Q: The target is a PEP-CTERM sorting domain-containing protein from Betaproteobacteria: MKKQLLALSLVALAGGAQAATISFSDSYGLATTNWSQELTLQKFDTTLGHLNSVTFNYGGDVLTTLRVESLDATSSTITATSGAALIFGGPLSQTLSIGGSGNILLSAFDGIIDFGGTSGAIVGPFSASKSETLTLLNALSAFQGLDTYGITVNAQGQTSASGAGNLLTQVSTAALAQITVTYDYSTTTVPEPASMALVGLGMMGLAAIRRRK

The starting design is a 68-residue minibinder: DKYFFDNRIILKLDSVSPRMLEILEQVIEFFERNYSSRSRFEIEIDDDDDYLEFYFDDDGRLKFKFRR

Co-folded model of the target and the binder:
Amino acid sequence: MKKQLLALSLVALAGGAQAATISFSDSYGLATTNWSQELTLQKFDTTLGHLNSVTFNYGGDVLTTLRVESLDATSSTITATSGAALIFGGPLSQTLSIGGSGNILLSAFDGIIDFGGTSGAIVGPFSASKSETLTLLNALSAFQGLDTYGITVNAQGQTSASGAGNLLTQVSTAALAQITVTYDYSTTTVPEPASMALVGLGMMGLAAIRRRK
Amino acid sequence: DKYFFDNRIILKLDSVSPRMLEILEQVIEFFERNYSSRSRFEIEIDDDDDYLEFYFDDDGRLKFKFRR
């Protein structure tokens, strides 16, 4: 009696949800700042299953060139920062500052504005990238449907240069923004090999109980 | 073709002297040589109440004026 109950306990059919993902992406750029664009993403189609989480990977790239000419009569060290801010709206509500900074030693103005010689410098072009993730586990209904939704991104140049009292700075900055949304969901599937193995083990257990003699 | 992206031009001056006015002429010549009348730029002087506004006249020449 107890052995038969244990064997029956081993005949448990695993009806299982399978974890799955699907992703969609959109991007804009590389384009000269400043700009505002709406990135468009597909919602999760609930005929695929039950949505468990929404993960956004978002960020971008910046390409920037900085040109400086000191107009001072003495040498100076220029501290310069160049890049862009990507301001993501909607469910993200995040700002990413992407760029770089450095120091440039410039001599007294050499009499020629060319961003060269001893009083000038050209830094770049150089690139920088940043990305972040955000995972949502609750209040997911806004991301379900057969239609799309938008996330507005604003790209704004961010440049500063200091260290000389008389300084000519020219900046060229372009930015690209990207968003990838990944939906983690559960499907209701007929379990294939594992379900069959479990049924088989249960049937073998029943047979083992009855083989007493 | 050069992939030169023209976002912003910043000219910082701590004072306006005869020497600096001479340099401003060189700045104007540089802008006229390298930028078109459709370029956008602002100039900041290191004095909160003053700045230079640059503009193109009817002949396409780059000019400036002080504004408060």
């Amino acid at each position: 009696m107890k052995k038969q109950l244990l064997a029956l306990s081993l005949v448990a059919l695993a009806g299982g949800a399978q974890a799955a993902t699907i992703s969609f992406s959109d991007s804009y750029g590389l384009a000269t700042t400043n700009w505002s664009q709406e990135l468009t993403l597909q919602k999760f189609d609930t005929t695929l299953g039950h949505l468990n989480s929404v993960t956004f990977n978002y960020g971008g790239d910046v390409l920037t060139t900085l040109r400086v000419e000191s107009l001072d009569a003495t040498s100076s060290t220029i501290t310069a920062t160049s890049g862009a801010a990507l301001i993501f709206g909607g469910p993200l509500s995040q700002t990413l500052s992407i760029g770089g900074s450095g120091n440039i030693l410039l001599s007294a103005f050499d009499g020629i504005i060319d961003f060269g010689g001893t009083s000038g410098a050209i830094v770049g072009p150089f690139s920088a990238s940043k990305s972040e993730t955000l995972t949502l586990l609750n209040a997911l209904s806004a991301f379900q449907g057969l239609d799309t939704y938008g996330i507005t991104v604003n790209a704004q140049g961010q440049t500063s240069a200091s260290g000389a009292g008389n300084l000519l700075t020219q900046v060229s900055t372009a930015a690209l923004a990207q968003i990838t949304v990944t939906y983690d969901y559960s499907t209701t599937t007929v379990p294939e090999p594992a379900s069959m193995a479990l049924v088989g083990l249960g049937m073998m257990g029943l047979a083992a109980i009855r083989r007493r003699k | 073709d050069k992939y030169f992206f023209d976002n912003r031009i910043i000219l910082k001056l701590d004072s306006v002297s005869p020497r600096m006015l001479e340099i401003l002429e060189q700045v104007i010549e540089f802008f006229e040589r390298n930028y078109s009348s459709r370029s956008r730029f602002e100039i900041e002087i290191d004095d909160d109440d003053d700045y230079l506004e640059f503009y193109f006249d009817d002949d396409g020449r780059l000019k400036f004026k002080f504004r408060r």

How does it sit on the target?

A: It has no reliably predicted position. None of these binders has been made or tested, so structures and binding effects are all computed.

Q: Is proline in place of the binder's Leu11, with serine in place of Arg33, bad news for binding?

A: Yes, predicted binding suffers. Neither design docks convincingly, so contacts offer no explanation, though proline may disrupt the first strand, where position 11 sits. Position 33 is in the first helix.

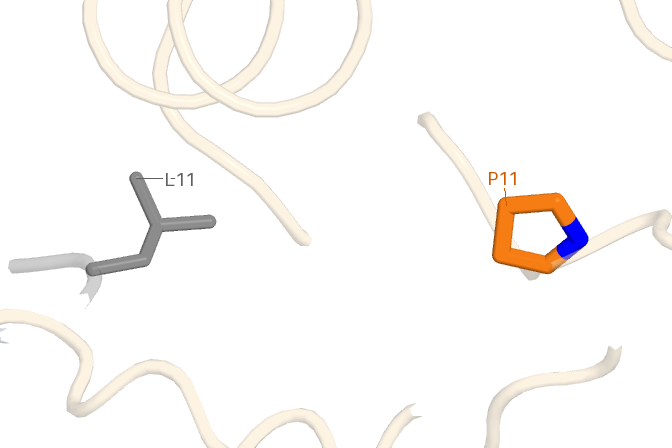
Proline in place of Leu11, with no target residue nearby; close-ups show old side chains gray, new ones orange and target residues blue. Dashes in these pictures mark polar contacts in a single prediction; the text counts only contacts that most of the models share.

Q: Could glutamine in place of Ile9, methionine in place of Leu11 and threonine in place of Lys12 cost the binder some grip?

A: Yes, the modelled grip loosens. All three lie in the first strand, and without a settled pose none can be singled out.

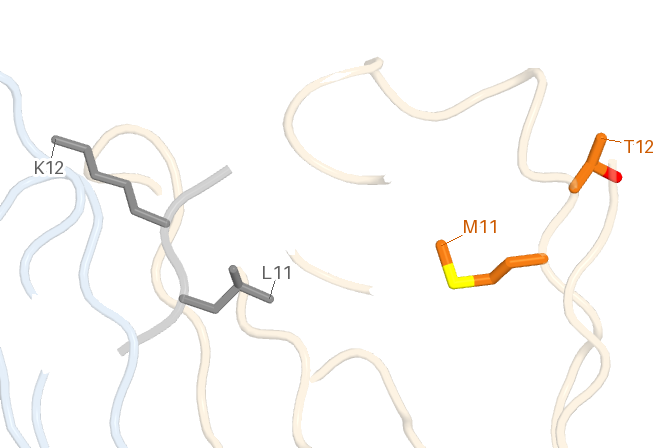
Threonine in place of Lys12 and methionine in place of Leu11, with no target residue nearby.

Q: Are leucine in place of Ile9, histidine in place of Arg19 and methionine in place of Phe31 bad news?

A: Neither good nor bad, by prediction. These swaps, one in the strand and two in the helix, leave the placement uncertain.

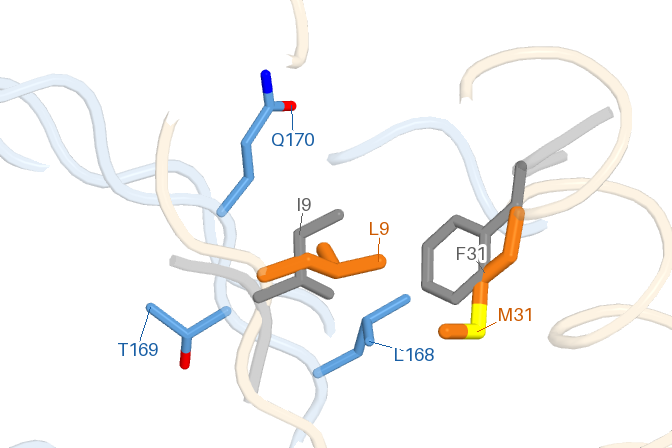
Leucine in place of Ile9 and methionine in place of Phe31, with target Leu168, Thr169 and Gln170.

Q: Is binding preserved, improved or reduced with leucine in place of Phe4?

A: Roughly preserved, in the model. This loop position stays hydrophobic, and the binder still finds no definite site.

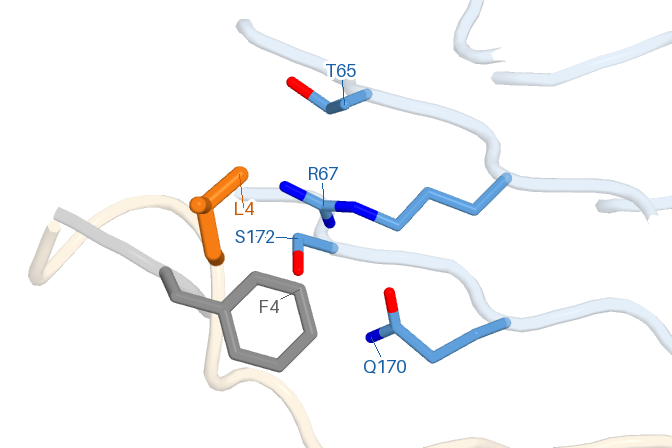
Leucine in place of Phe4, with target Thr65, Arg67, Gln170 and Ser172.

Q: Is glutamate in place of Leu13 bad news for binding?

A: Yes, predicted binding falls. There are no dependable contacts to compare, but a charge may suit this hydrophobic strand position poorly.

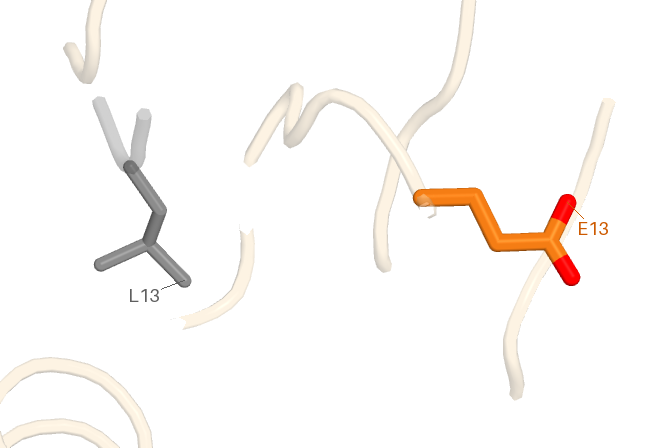
Glutamate in place of Leu13, with no target residue nearby.

Q: Could tyrosine in place of Leu11 and methionine in place of Phe31 cost some grip?

A: Yes, the computed grip weakens, still without a clear pose. Met31 appeared earlier in a neutral variant, so suspicion leans toward the bulkier Tyr11.

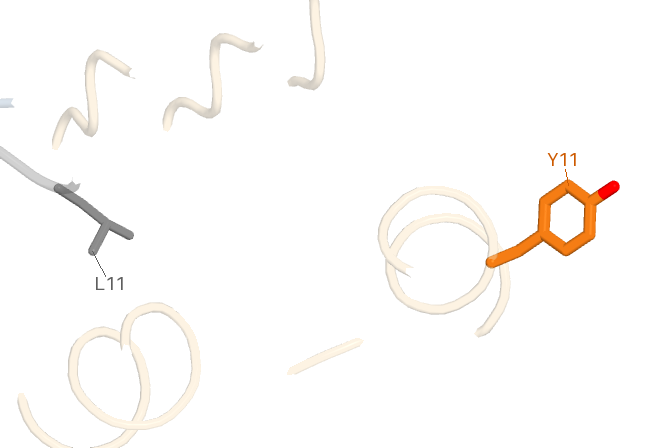
Tyrosine in place of Leu11, with no target residue nearby.

Q: Are valine in place of Asp14 and glutamate in place of Gln26 bad news?

A: No, the prediction hardly moves. A loop loses a negative charge and the helix gains one, and the docking stays unresolved. The starting design remains the template.

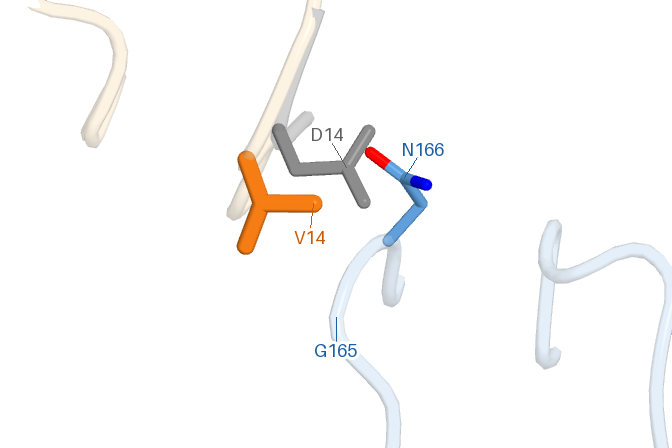
Valine in place of Asp14, with target Gly165 and Asn166.

Q: Is binding preserved, improved or reduced with glutamate in place of Arg8?

A: Improved, by prediction, and this variant becomes the template. The binder now adopts a definite pose, with Glu8 in its first strand forming a backbone-to-backbone hydrogen bond to target Val171. That bond needs no particular side chain, so the charge reversal presumably helps the strands pair indirectly.

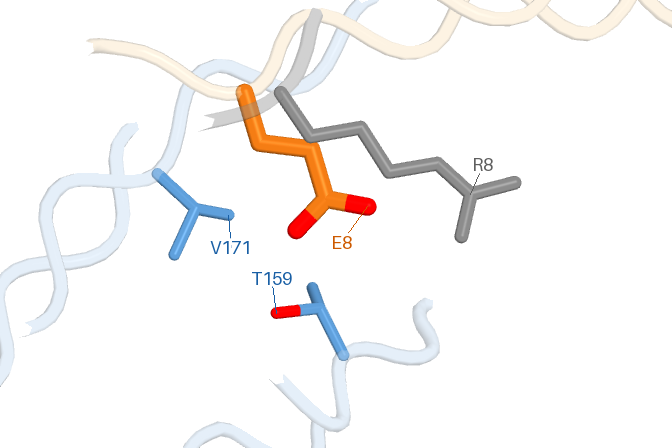
Glutamate in place of Arg8, with target Thr159 and Val171.

Q: Are glutamine in place of Ile9, leucine in place of Asp14 and glutamine in place of Arg40 bad news?

A: Yes, predicted binding drops sharply and the pose is lost. In the template, Ile9 grazes target residues 168 to 170. Asp14 hydrogen-bonds to target Gly165 and Asn166, despite the like charge of target Asp72 nearby. Arg40, in the second strand, bonds to the backbone of target Thr33. Losing those polar links may matter, but the swaps cannot be separated.

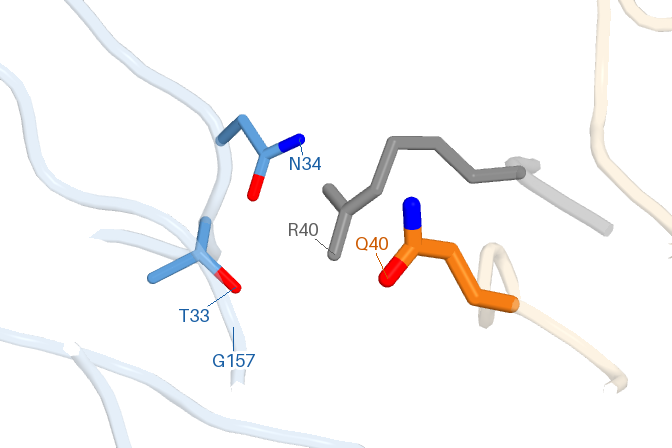
Glutamine in place of Arg40, with target Thr33, Asn34 and Gly157.

Q: Could lysine in place of Phe5 and proline in place of Leu11 cost some grip?

A: Yes, the modelled grip loosens greatly, and no clear pose survives. The template's loop residue Phe5 rests on target Ser172 and Ala174 and makes a backbone hydrogen bond with Thr32, while Leu11 lies against target Leu168. Lysine is a poor substitute for a ring, and proline lacks the backbone hydrogen used in strand pairing, so either could be responsible.

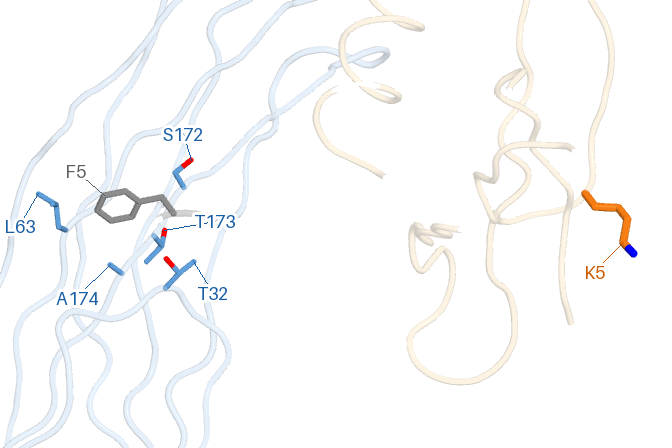
Lysine in place of Phe5, with target Thr32, Leu63, Ser172, Thr173 and Ala174.

Q: Are methionine in place of Ile10, serine in place of Leu13 and tryptophan in place of Phe30 bad news?

A: Yes, very bad by prediction, and the binder loses its placement. Ile10 touches target Thr159 and pairs backbones with Thr169, and Leu13 meets target Asn166. From the helix, Phe30 nestles against target Ile113, Phe115, Leu168 and Gln170. Tryptophan might crowd that patch, or the other swaps might loosen the strand.

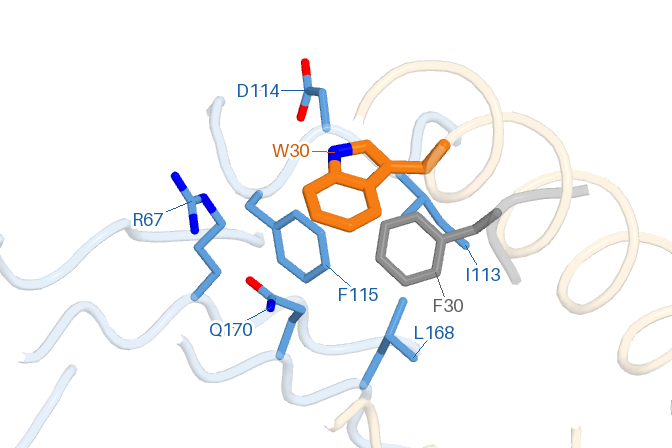
Tryptophan in place of Phe30, with target Arg67, Ile113, Asp114, Phe115, Leu168 and Gln170.

Q: Is binding preserved, improved or reduced with lysine in place of Ile23?

A: Greatly reduced, in the model, with no stable pose left. Ile23 presses from the helix onto target Leu71 and Phe109, and burying a charge against those oily side chains is probably costly.

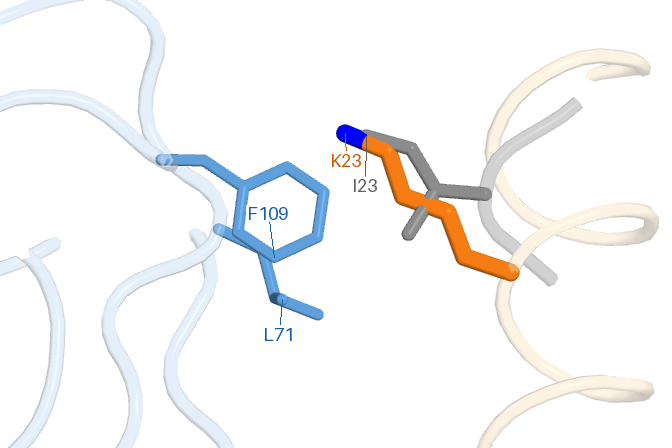
Lysine in place of Ile23, with target Leu71 and Phe109.

Q: Is tryptophan in place of Lys12 bad news for binding?

A: Yes, predicted binding suffers badly and the docking becomes uncertain. Lys12 pairs backbones with target Leu167. Tryptophan could make the same bond in principle, so its bulk may be what interferes.

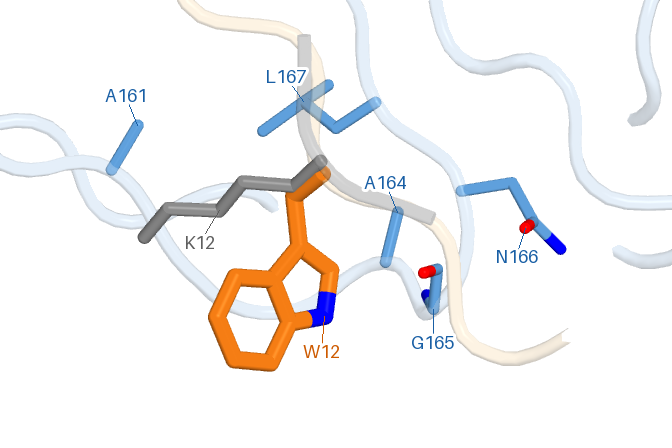
Tryptophan in place of Lys12, with target Ala161, Ala164, Gly165, Asn166 and Leu167.

Q: Could proline in place of Arg40 cost some grip?

A: Yes, the computed grip loosens and the pose is no longer reliable. Proline cannot supply arginine's hydrogen bond to the backbone of target Thr33, and may also distort the second strand.

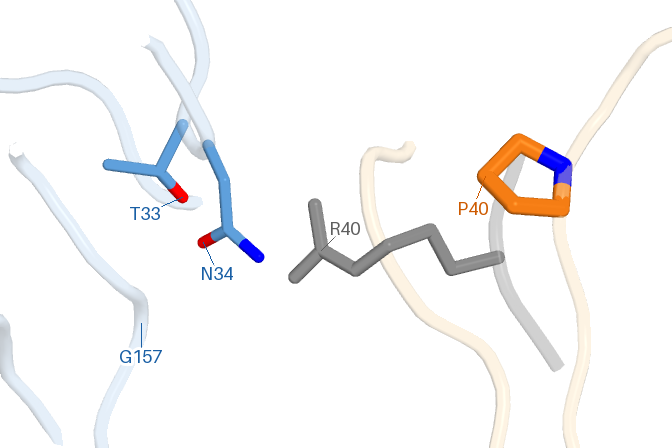
Proline in place of Arg40, with target Thr33, Asn34 and Gly157.

Q: Are proline in place of Phe4, tyrosine in place of Phe5 and isoleucine in place of Val27 bad news?

A: No, predicted binding rises greatly, making this the new template. Position 4 trades a backbone hydrogen bond with target Thr32 for packing against it. Tyr5 keeps its own bond to Thr32 but leaves target Ser172 and Ala174. In the helix, position 27 shifts from target Ile113 to Leu71. Glu8 and Ile9 settle against target Val171 and Gln170, while Ile10, Asp14 and Ile23 each give up a contact. Proline may steady the loop and isoleucine fill more space, but no swap earns the credit alone.

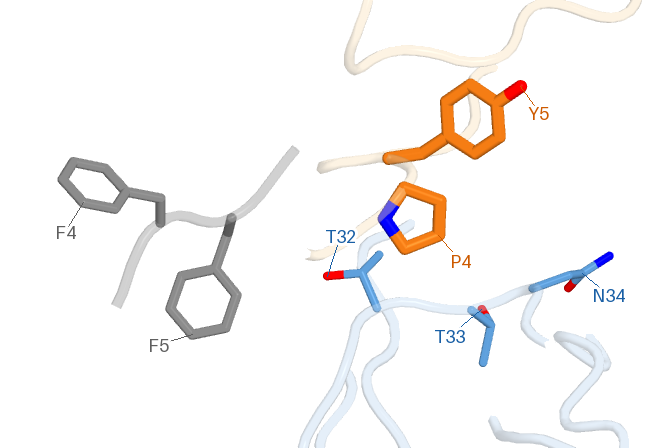
Proline in place of Phe4 and tyrosine in place of Phe5, with target Thr32, Thr33 and Asn34.

Q: Is binding preserved, improved or reduced with valine in place of Ile9 and leucine in place of Ser39?

A: Improved, by prediction, so both swaps enter the template. Val9 leans on target Gln170 as isoleucine does, and loop position 39 has no lasting target contact either way. Asp14 regains a hydrogen bond to target Asn166, Ile23 returns to target Leu71, and Ile27 reaches target Ile113. Arg19 lets go of target Asp72 and Ala73, and Phe30 of target Leu168. The gain may reflect this resettling, since the swapped residues' own contacts do not explain it.

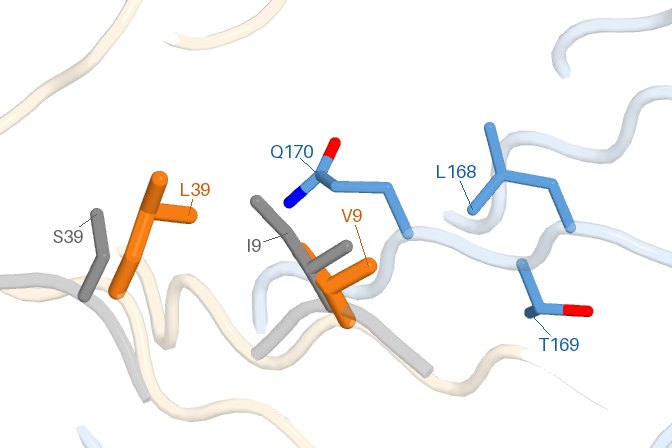
Valine in place of Ile9 and leucine in place of Ser39, with target Leu168, Thr169 and Gln170.

Q: Are methionine in place of Arg19 and valine in place of Ile27 bad news?

A: Yes, predicted binding falls steeply, taking the pose with it. Methionine cannot replace Arg19's hydrogen bond to the backbone of target Leu71, and valine may fill less space against target Ile113 and Leu168. An earlier template docks with Val27, so valine alone need not prevent a pose.

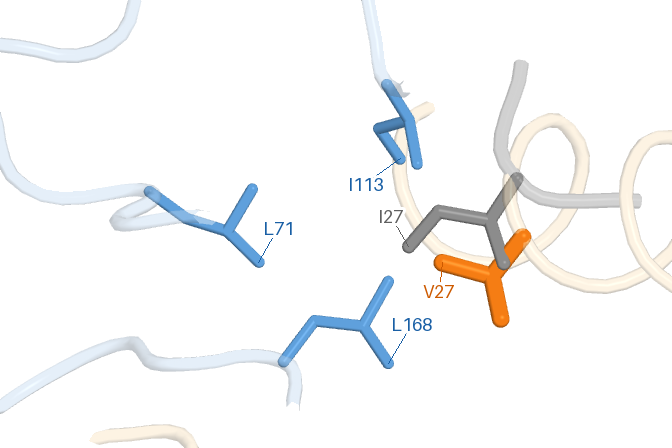
Valine in place of Ile27, with target Leu71, Ile113 and Leu168.

Q: Which design comes out best overall?

A: The template carrying Pro4, Tyr5, Glu8, Val9, Ile27 and Leu39, which has a confidently modelled interface and far better predicted binding than the start: DKYPYDNEVILKLDSVSPRMLEILEQIIEFFERNYSSRLRFEIEIDDDDDYLEFYFDDDGRLKFKFRR

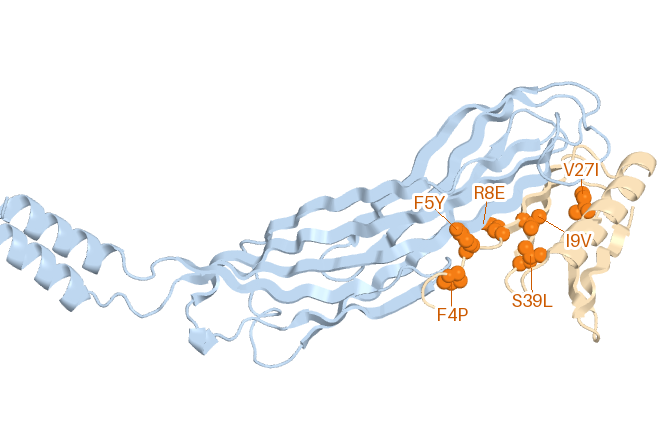
The final complex, target pale blue and binder pale orange, with side chains that differ from the start as orange spheres.

Q: What does this target want from a binder?

A: The predictions favor a strand paired with the target's own, with a helix alongside. Binder positions 8, 10, 12 and 14 bond backbone to backbone with target Val171, Thr169, Leu167 and Gly165, while Asn7 and Asp14 add hydrogen bonds to target Ser172 and Asn166. Glutamate is preferred over arginine at 8, and aliphatic side chains suit 9, 10, 11 and 13.

On the helix, they favor hydrophobic residues at 20, 23, 27, 30 and 31, covering target Leu71, Phe109, Ile113, Phe115 and Leu168. Polar Arg19 and Gln26 bond to the target's backbone, at Leu71 and at Gly111 and Ile113 respectively.

The clearest things to avoid are lysine at 23, glutamate at 13, tryptophan at 12 and proline at 40. Replacing Leu11 also looks risky, although that evidence comes only from combined swaps.